Reshaping a nanobody against a glyoxalase-family protein

The starting design is a 123-residue nanobody that sets all three CDR loops against strands and loops of its target, a glyoxalase/bleomycin resistance protein/dioxygenase from Hyphomicrobiales. Nothing here is measured: structures and outcomes alike are computed.

Target: MAKLRHVAIQVKEHAKAAQFYVDALGMEIVGQTDSPLASGTYVSDGTVTLALLEYKADEWAGRDKDDIAINHIGFWVEDLDEQSDLIKKNGGTFFKELPLSKDSLYYEMKFRDPNGIIFDVSHNGWVGASK

Starting binder: QVQLVESGGGLAQAGGSLRLSCAASGRPISFYPMAWFRQPPGKEREFVAAGNWNDDTTFYADSVKGRFTISRDNAKNTVYLQMNSLKPEDTAVYYCAALTFFGGVTPESVQYWGQGTQVTVSS

Predicted structure:
Amino acid sequence: MAKLRHVAIQVKEHAKAAQFYVDALGMEIVGQTDSPLASGTYVSDGTVTLALLEYKADEWAGRDKDDIAINHIGFWVEDLDEQSDLIKKNGGTFFKELPLSKDSLYYEMKFRDPNGIIFDVSHNGWVGASK
Amino acid sequence: QVQLVESGGGLAQAGGSLRLSCAASGRPISFYPMAWFRQPPGKEREFVAAGNWNDDTTFYADSVKGRFTISRDNAKNTVYLQMNSLKPEDTAVYYCAALTFFGGVTPESVQYWGQGTQVTVSS
């Protein structure tokens, strides 16, 4: 069974934004990144990880990089190929993967559901999230 | 900011072993995928080994698979590289690195580098 484990939230000042979730909701800072695609702070409740991201280009955000919004959700899956086939069979549409190689430390595939909502699937999961 | 300090390098004979340590400060190593790179004499810096935040996903360069093992101790904020069956070709400066989440295991994906520790393997 796929498990909801990730929410990406597009923000400004990602460290400050993350501190709100720590102080107000008792979440824990569990990771940090700065790359050509985005910079961000990750917070978690021990099950689900929020990625508070500042995208560096519209193409990585999949919308205006300066928007403030929930960007997408993500699911942990046992088997990427099997789950990808099931998603496509049931009207989901693949449109992107990150990074391009499954032989990395983490890997995610991006789909749209039949209503056009973007979601990720990953076997490696997200920092701070459970499997 | 994160500071990374390697230790445990030195002289070894072919077939021997060394264990490198990388002590981190500033932030927990659990925040990052962590990696080892090396720079052999007269060559570019090359990937050696990497592990994600929970150590159950690791990736190794083909030249070191089965001989080297990356590990970490979050309580000591320290990353290790166990190097067994050393060869003269393993002679290099070894660098500890904290990686970004969006990249692969290349120098361009490194957020923080250590200073390096020399490993020399003689025949």

Numbering is sequential along each chain. CDR1 lies along target I29 to Q32, while CDR2 meets target L105, W126, V127 and K131. CDR3 presses binder F101 and F102 against target T33 and its surroundings.

1. Problem: Binder F31, in CDR1, rests on target I29, V30 and G31. Rate F31L: helps, hurts, or neutral? Solution: It hurts predicted binding. Leucine keeps those neighbors and adds a backbone hydrogen bond to target Q32, but a flat ring probably covers this strand better.

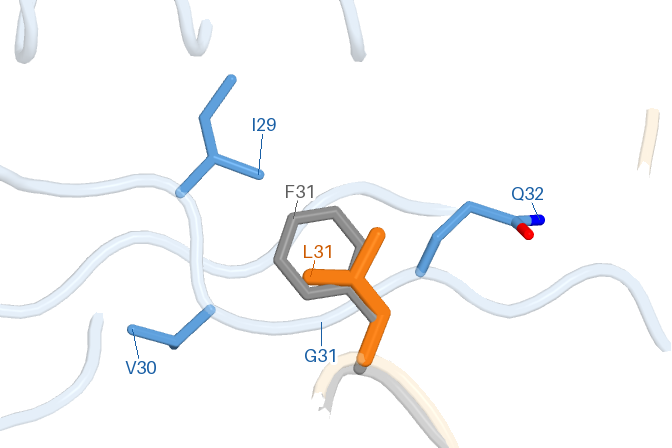
F31L beside target I29 to Q32, with the old side chain gray, the new one orange and target residues blue. The close-ups each come from a single predicted structure, whose polar contacts are dashed; the discussion ignores those that don't recur across predictions.

2. Problem: What happens to affinity when the binder takes F31W at that same site over target I29 to G31? Solution: Predicted affinity rises, and this mutant becomes the running best. Tryptophan also reaches target Q32, suggesting that the strand rewards a broad aromatic surface.

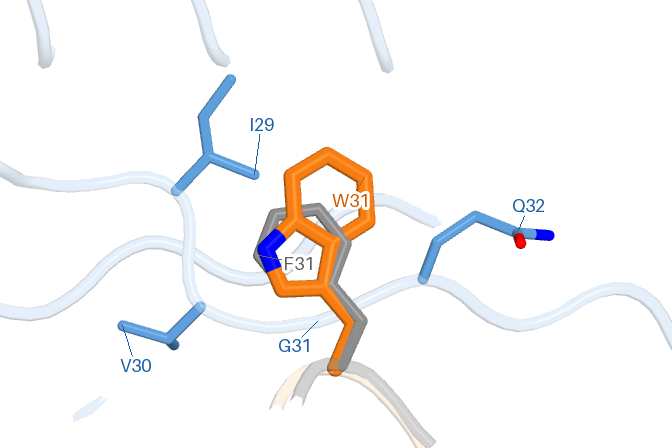
F31W beside target I29, V30, G31 and Q32.

3. Problem: Binder D56 forms a salt bridge with target K131, and binder F102 nestles among target T33, S35, L37, A38, L53 and L98. What's the likely effect of D56Y with F102V? Solution: Likely a loss in predicted binding. Tyrosine hydrogen-bonds to K131 without pairing its charge, and valine reaches only L37. Either substitution could be responsible.

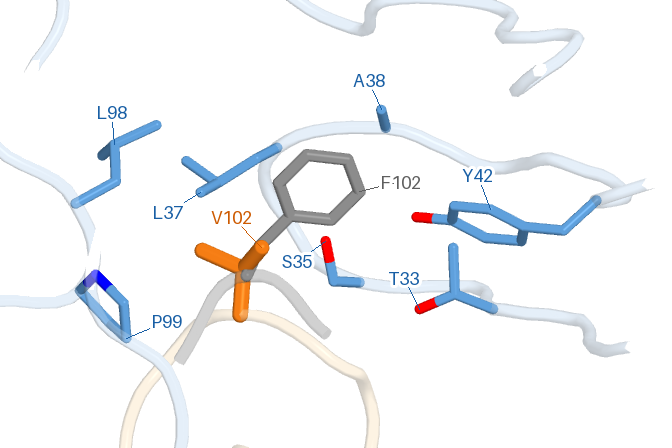
F102V among target T33, S35, L37, A38 and L98.

4. Problem: Binder N52 grazes target L105, and binder G103 grazes target P99. Say whether N52D with G103K raises binding. Solution: It doesn't; predicted binding drops sharply. Aspartate stays marginal, while lysine meets target P36 and L37. New charges near nonpolar residues may be costly, as may losing glycine's flexibility.

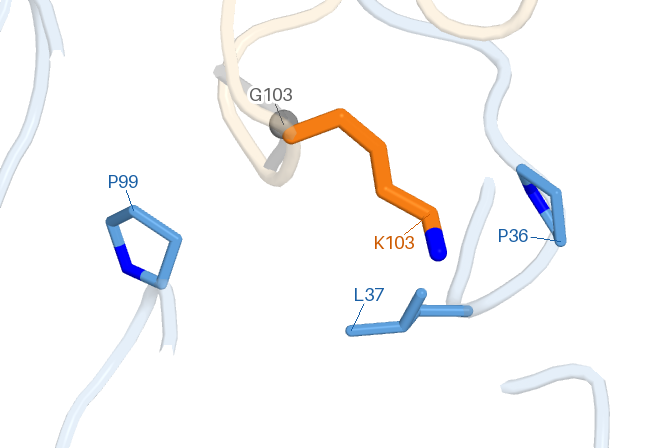
G103K near target P36, L37 and P99.

5. Problem: Binder T100, in CDR3, leans on target S35. Rate T100L: helps, hurts, or neutral? Solution: It hurts predicted binding badly. The mutant cannot be placed reliably, so its contacts are unknown. Leucine may be too bulky or greasy for this polar spot.

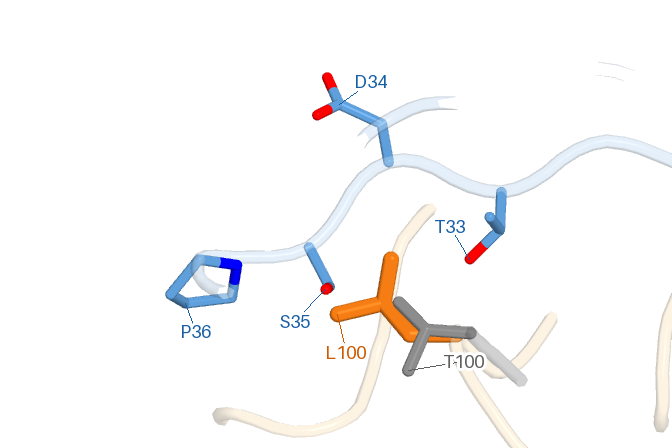
T100L laid onto the earlier design's pose, beside target T33 to P36.

6. Problem: Binder L99, in CDR3, only brushes target L105. What happens to affinity with L99W? Solution: Predicted affinity falls steeply. Tryptophan finds no lasting partner, binder T57 leaves L105, and binder F101 loses its backbone hydrogen bond to target T33. The bulk probably displaces neighboring loops.

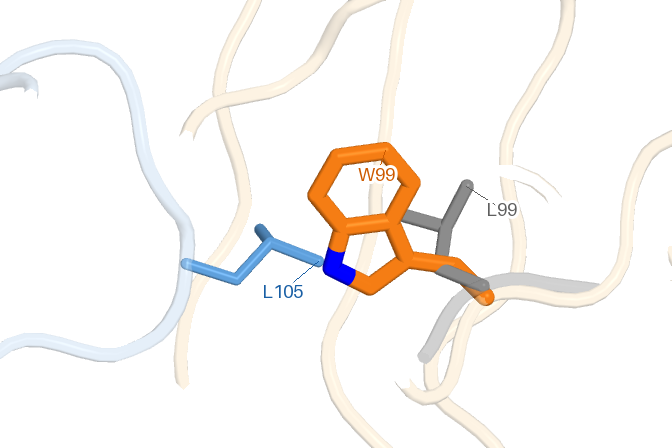
L99W with target L105.

7. Problem: Binder F102 touches target S35 and nonpolar neighbors including L37, L53 and L98. What's the likely effect of F102D? Solution: Likely no real change in predicted binding, and the running best stands. Aspartate keeps L37 and hydrogen-bonds to S35, while binder Y112 gains a hydrogen bond to target Q32. These may offset the lost ring contacts and binder F101's lost backbone bond.

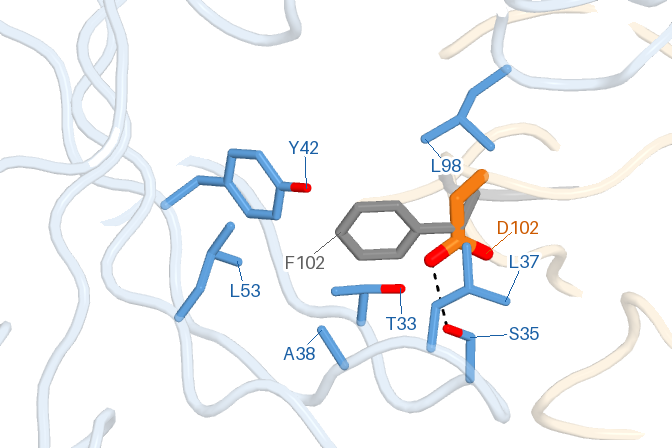
F102D among target S35, L37, L53 and L98.

8. Problem: Binder G103, in CDR3, skims target P99. Say whether G103R raises binding. Solution: It doesn't; it lowers predicted binding. Arginine gains a contact with target P36, which does not explain the loss. The loop may need glycine's backbone freedom.

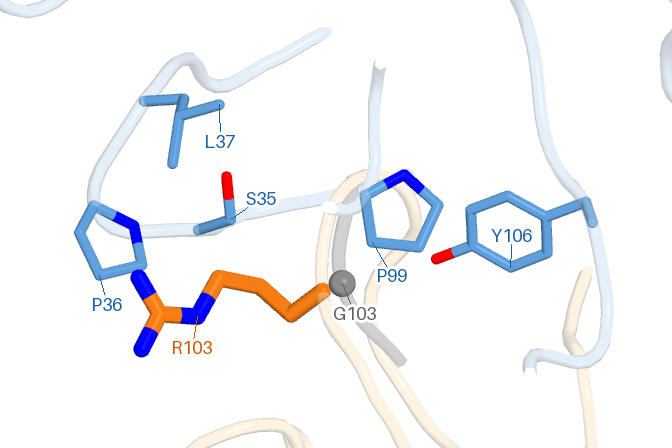
G103R near target P36, L37 and P99.

9. Problem: Binder T100 touches target S35, and binder F101 touches target Q32, T33, Y42, Y106 and V127. Rate T100N with F101Y: helps, hurts, or neutral? Solution: The pair helps predicted binding, and both substitutions join the running best. Asparagine stays on S35. Tyrosine retains T33, Y42, V127 and the backbone bond to T33. Added polarity may suit this partly polar surface, but the contacts show no clear cause, and neither substitution can be credited alone.

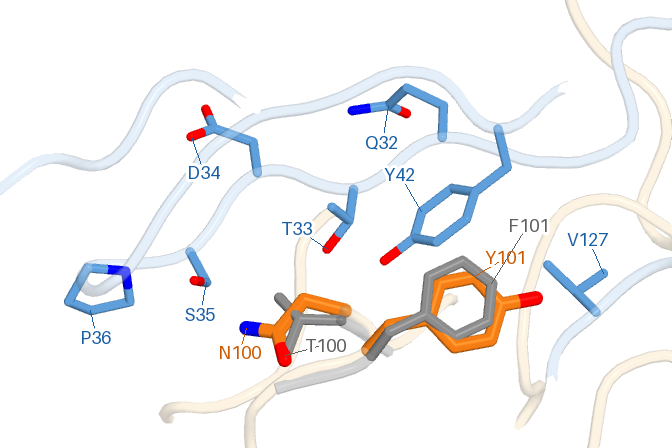
T100N and F101Y beside target T33, S35, Y42 and V127.

10. Problem: Binder G51 lightly touches target L105, and binder G104 skirts target P99, D103 and S104. What happens to affinity with G51D and G104N? Solution: Predicted affinity falls heavily. Aspartate gains little, asparagine settles on P99, and binder N52 and W53 pick up contacts. Since added contact does not help, replacing either glycine may strain its loop.

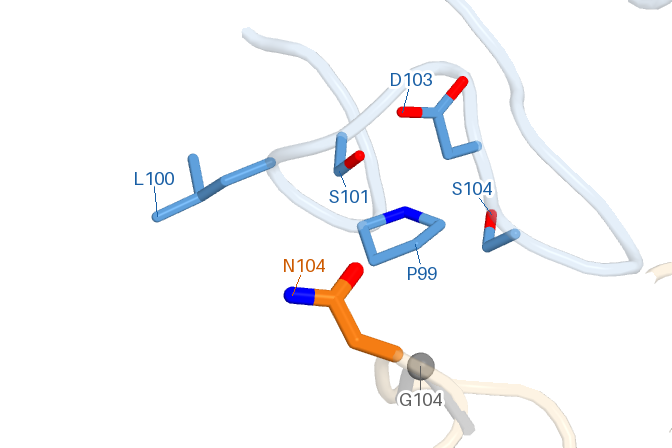
G104N near target P99, D103 and S104.

11. Problem: Binder F59 lies against target D103, and binder N100 against target S35. What's the likely effect of F59H with N100Y? Solution: Likely a large loss in predicted binding, with no trustworthy pose. Together with T100L, this suggests that binder position 100 dislikes bulk, although F59H may contribute.

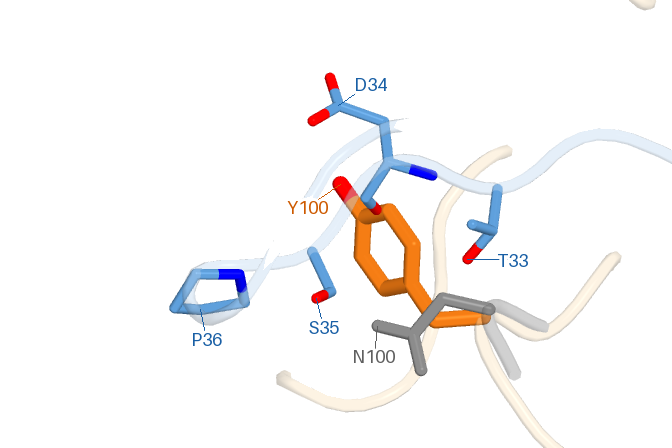
N100Y laid onto the earlier design's pose, beside target T33 to P36.

12. Problem: Binder W31 covers target I29 to Q32, and binder T57 meets target L105. Say whether W31L with T57S raises binding. Solution: It doesn't; predicted binding is far lower. Leucine trades the ring's contact with Q32 for a backbone hydrogen bond, and serine hardly reaches L105. Binder D56 loses its salt bridge, and binder Q111 its hydrogen bond to Q32. Given F31L, the missing ring is a plausible cause.

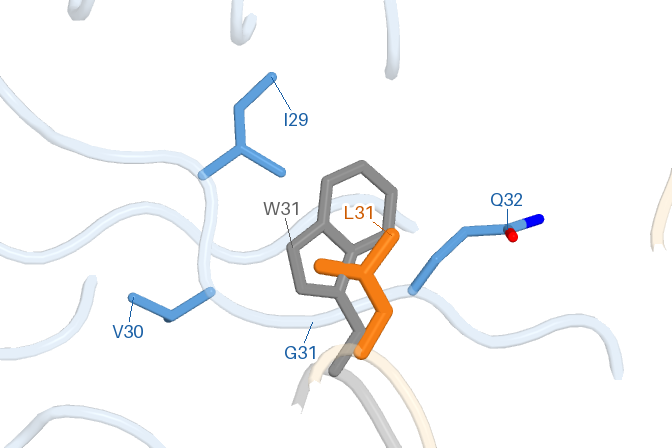
W31L beside target I29 to Q32.

13. Problem: Binder G104 brushes target P99, D103 and S104, and binder Y112 brushes target Q32. Rate G104A with Y112P: helps, hurts, or neutral? Solution: The pair hurts predicted binding greatly. Alanine only grazes target S101 and D103, and proline holds no steady contact. Binder Y32 lets go of target Q32, and binder Y101 loses its backbone bond to target T33. Either substitution may distort CDR3 by restricting its backbone.

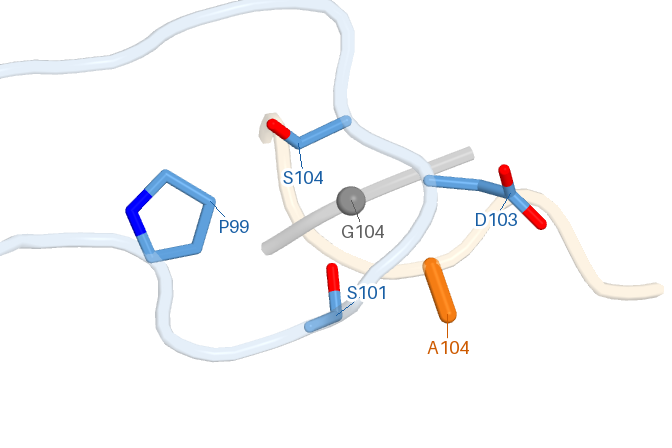
G104A near target P99, S101, D103 and S104.

14. Problem: Binder T57, in CDR2, rests on target L105. What happens to affinity with T57S alone? Solution: Predicted affinity holds steady, and the running best keeps threonine. Serine hydrogen-bonds to target N124, perhaps compensating for the lost nonpolar contact. This points to W31L as the main cost in mutant 12.

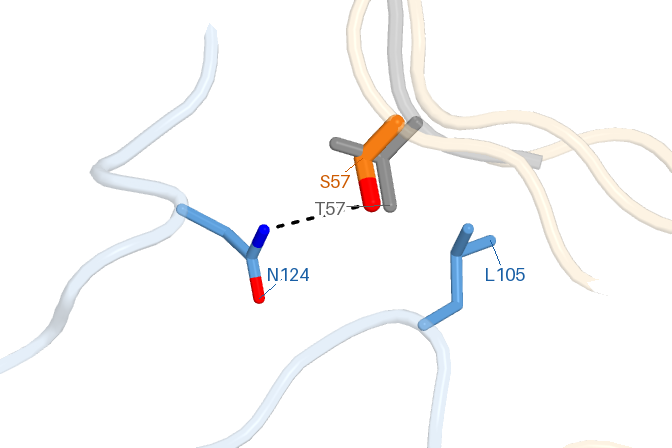
T57S with target L105 and N124.

15. Problem: Binder G103 has faint contact with target P99 and S104. What's the likely effect of G103P? Solution: Likely a loss in predicted binding. Proline meets target P99 and L100, and binder N100 gains hydrogen bonds, but binder F102 slips off target T33 and L53. A stiffer loop apparently fits less well, consistent with a preference for glycine here.

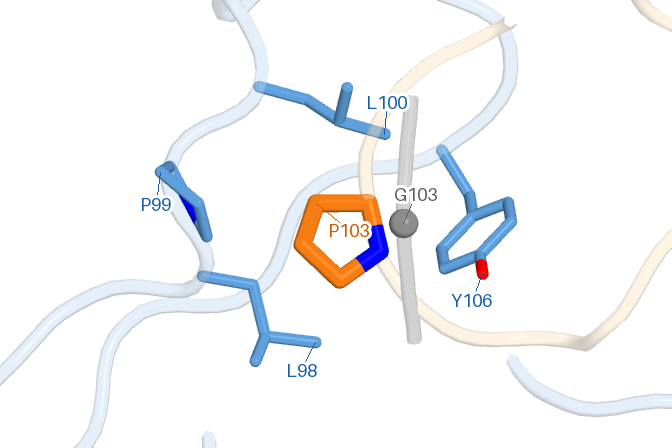
G103P near target L98, P99, L100 and Y106.

16. Problem: Binder Y32 lies against and hydrogen-bonds to target Q32, while binder G51 grazes target L105. Say whether Y32R with G51S raises binding. Solution: It doesn't; predicted binding plunges, and no dependable pose emerges. Losing the tyrosine's grip or crowding the glycine site could each explain it.

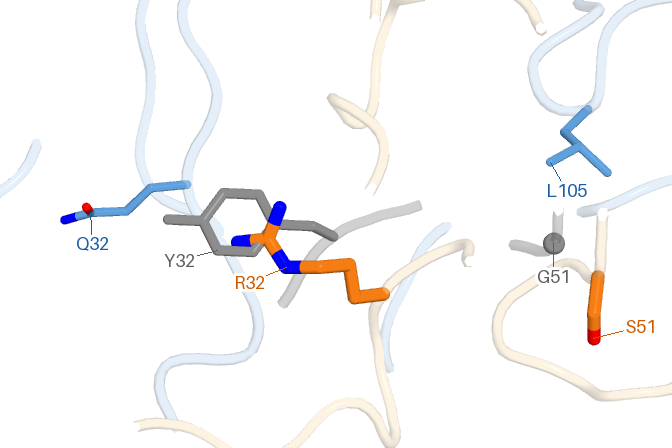
Y32R and G51S with target Q32 and L105.

The best design overall is mutant 9, which carries F31W, T100N and F101Y. It is predicted to bind far better than the start, with a confidently modelled interface.

Final binder: QVQLVESGGGLAQAGGSLRLSCAASGRPISWYPMAWFRQPPGKEREFVAAGNWNDDTTFYADSVKGRFTISRDNAKNTVYLQMNSLKPEDTAVYYCAALNYFGGVTPESVQYWGQGTQVTVSS

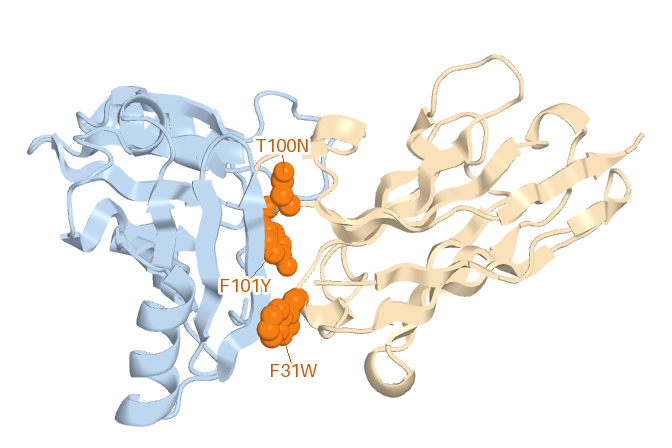
The whole final complex, with the target pale blue, the binder pale orange and side chains that differ from the start as orange spheres.

The predictions favor a binder that covers the target strand from I29 to S35. That means a broad aromatic at binder position 31, hydrogen bonds from binder R27, Y32 and Q111 to target Q32, and a small polar residue at binder 100 beside an aromatic at 101, with asparagine and tyrosine the best pair tried. Around this core, binder P33, A50, T57 and V105 surround target L105, binder W53 covers target G125 to V127, and binder D56 pairs with target K131.

Binder position 57 tolerates serine and 102 tolerates aspartate, each finding a hydrogen bond. The predictions disfavor leucine at binder 31, added bulk at 99 or 100, and replacing G103. Replacing binder G51 or G104 also looks risky, though each is changed only alongside another substitution. Extra contacts are no guarantee of better predicted binding, especially where they cost a loop its glycine.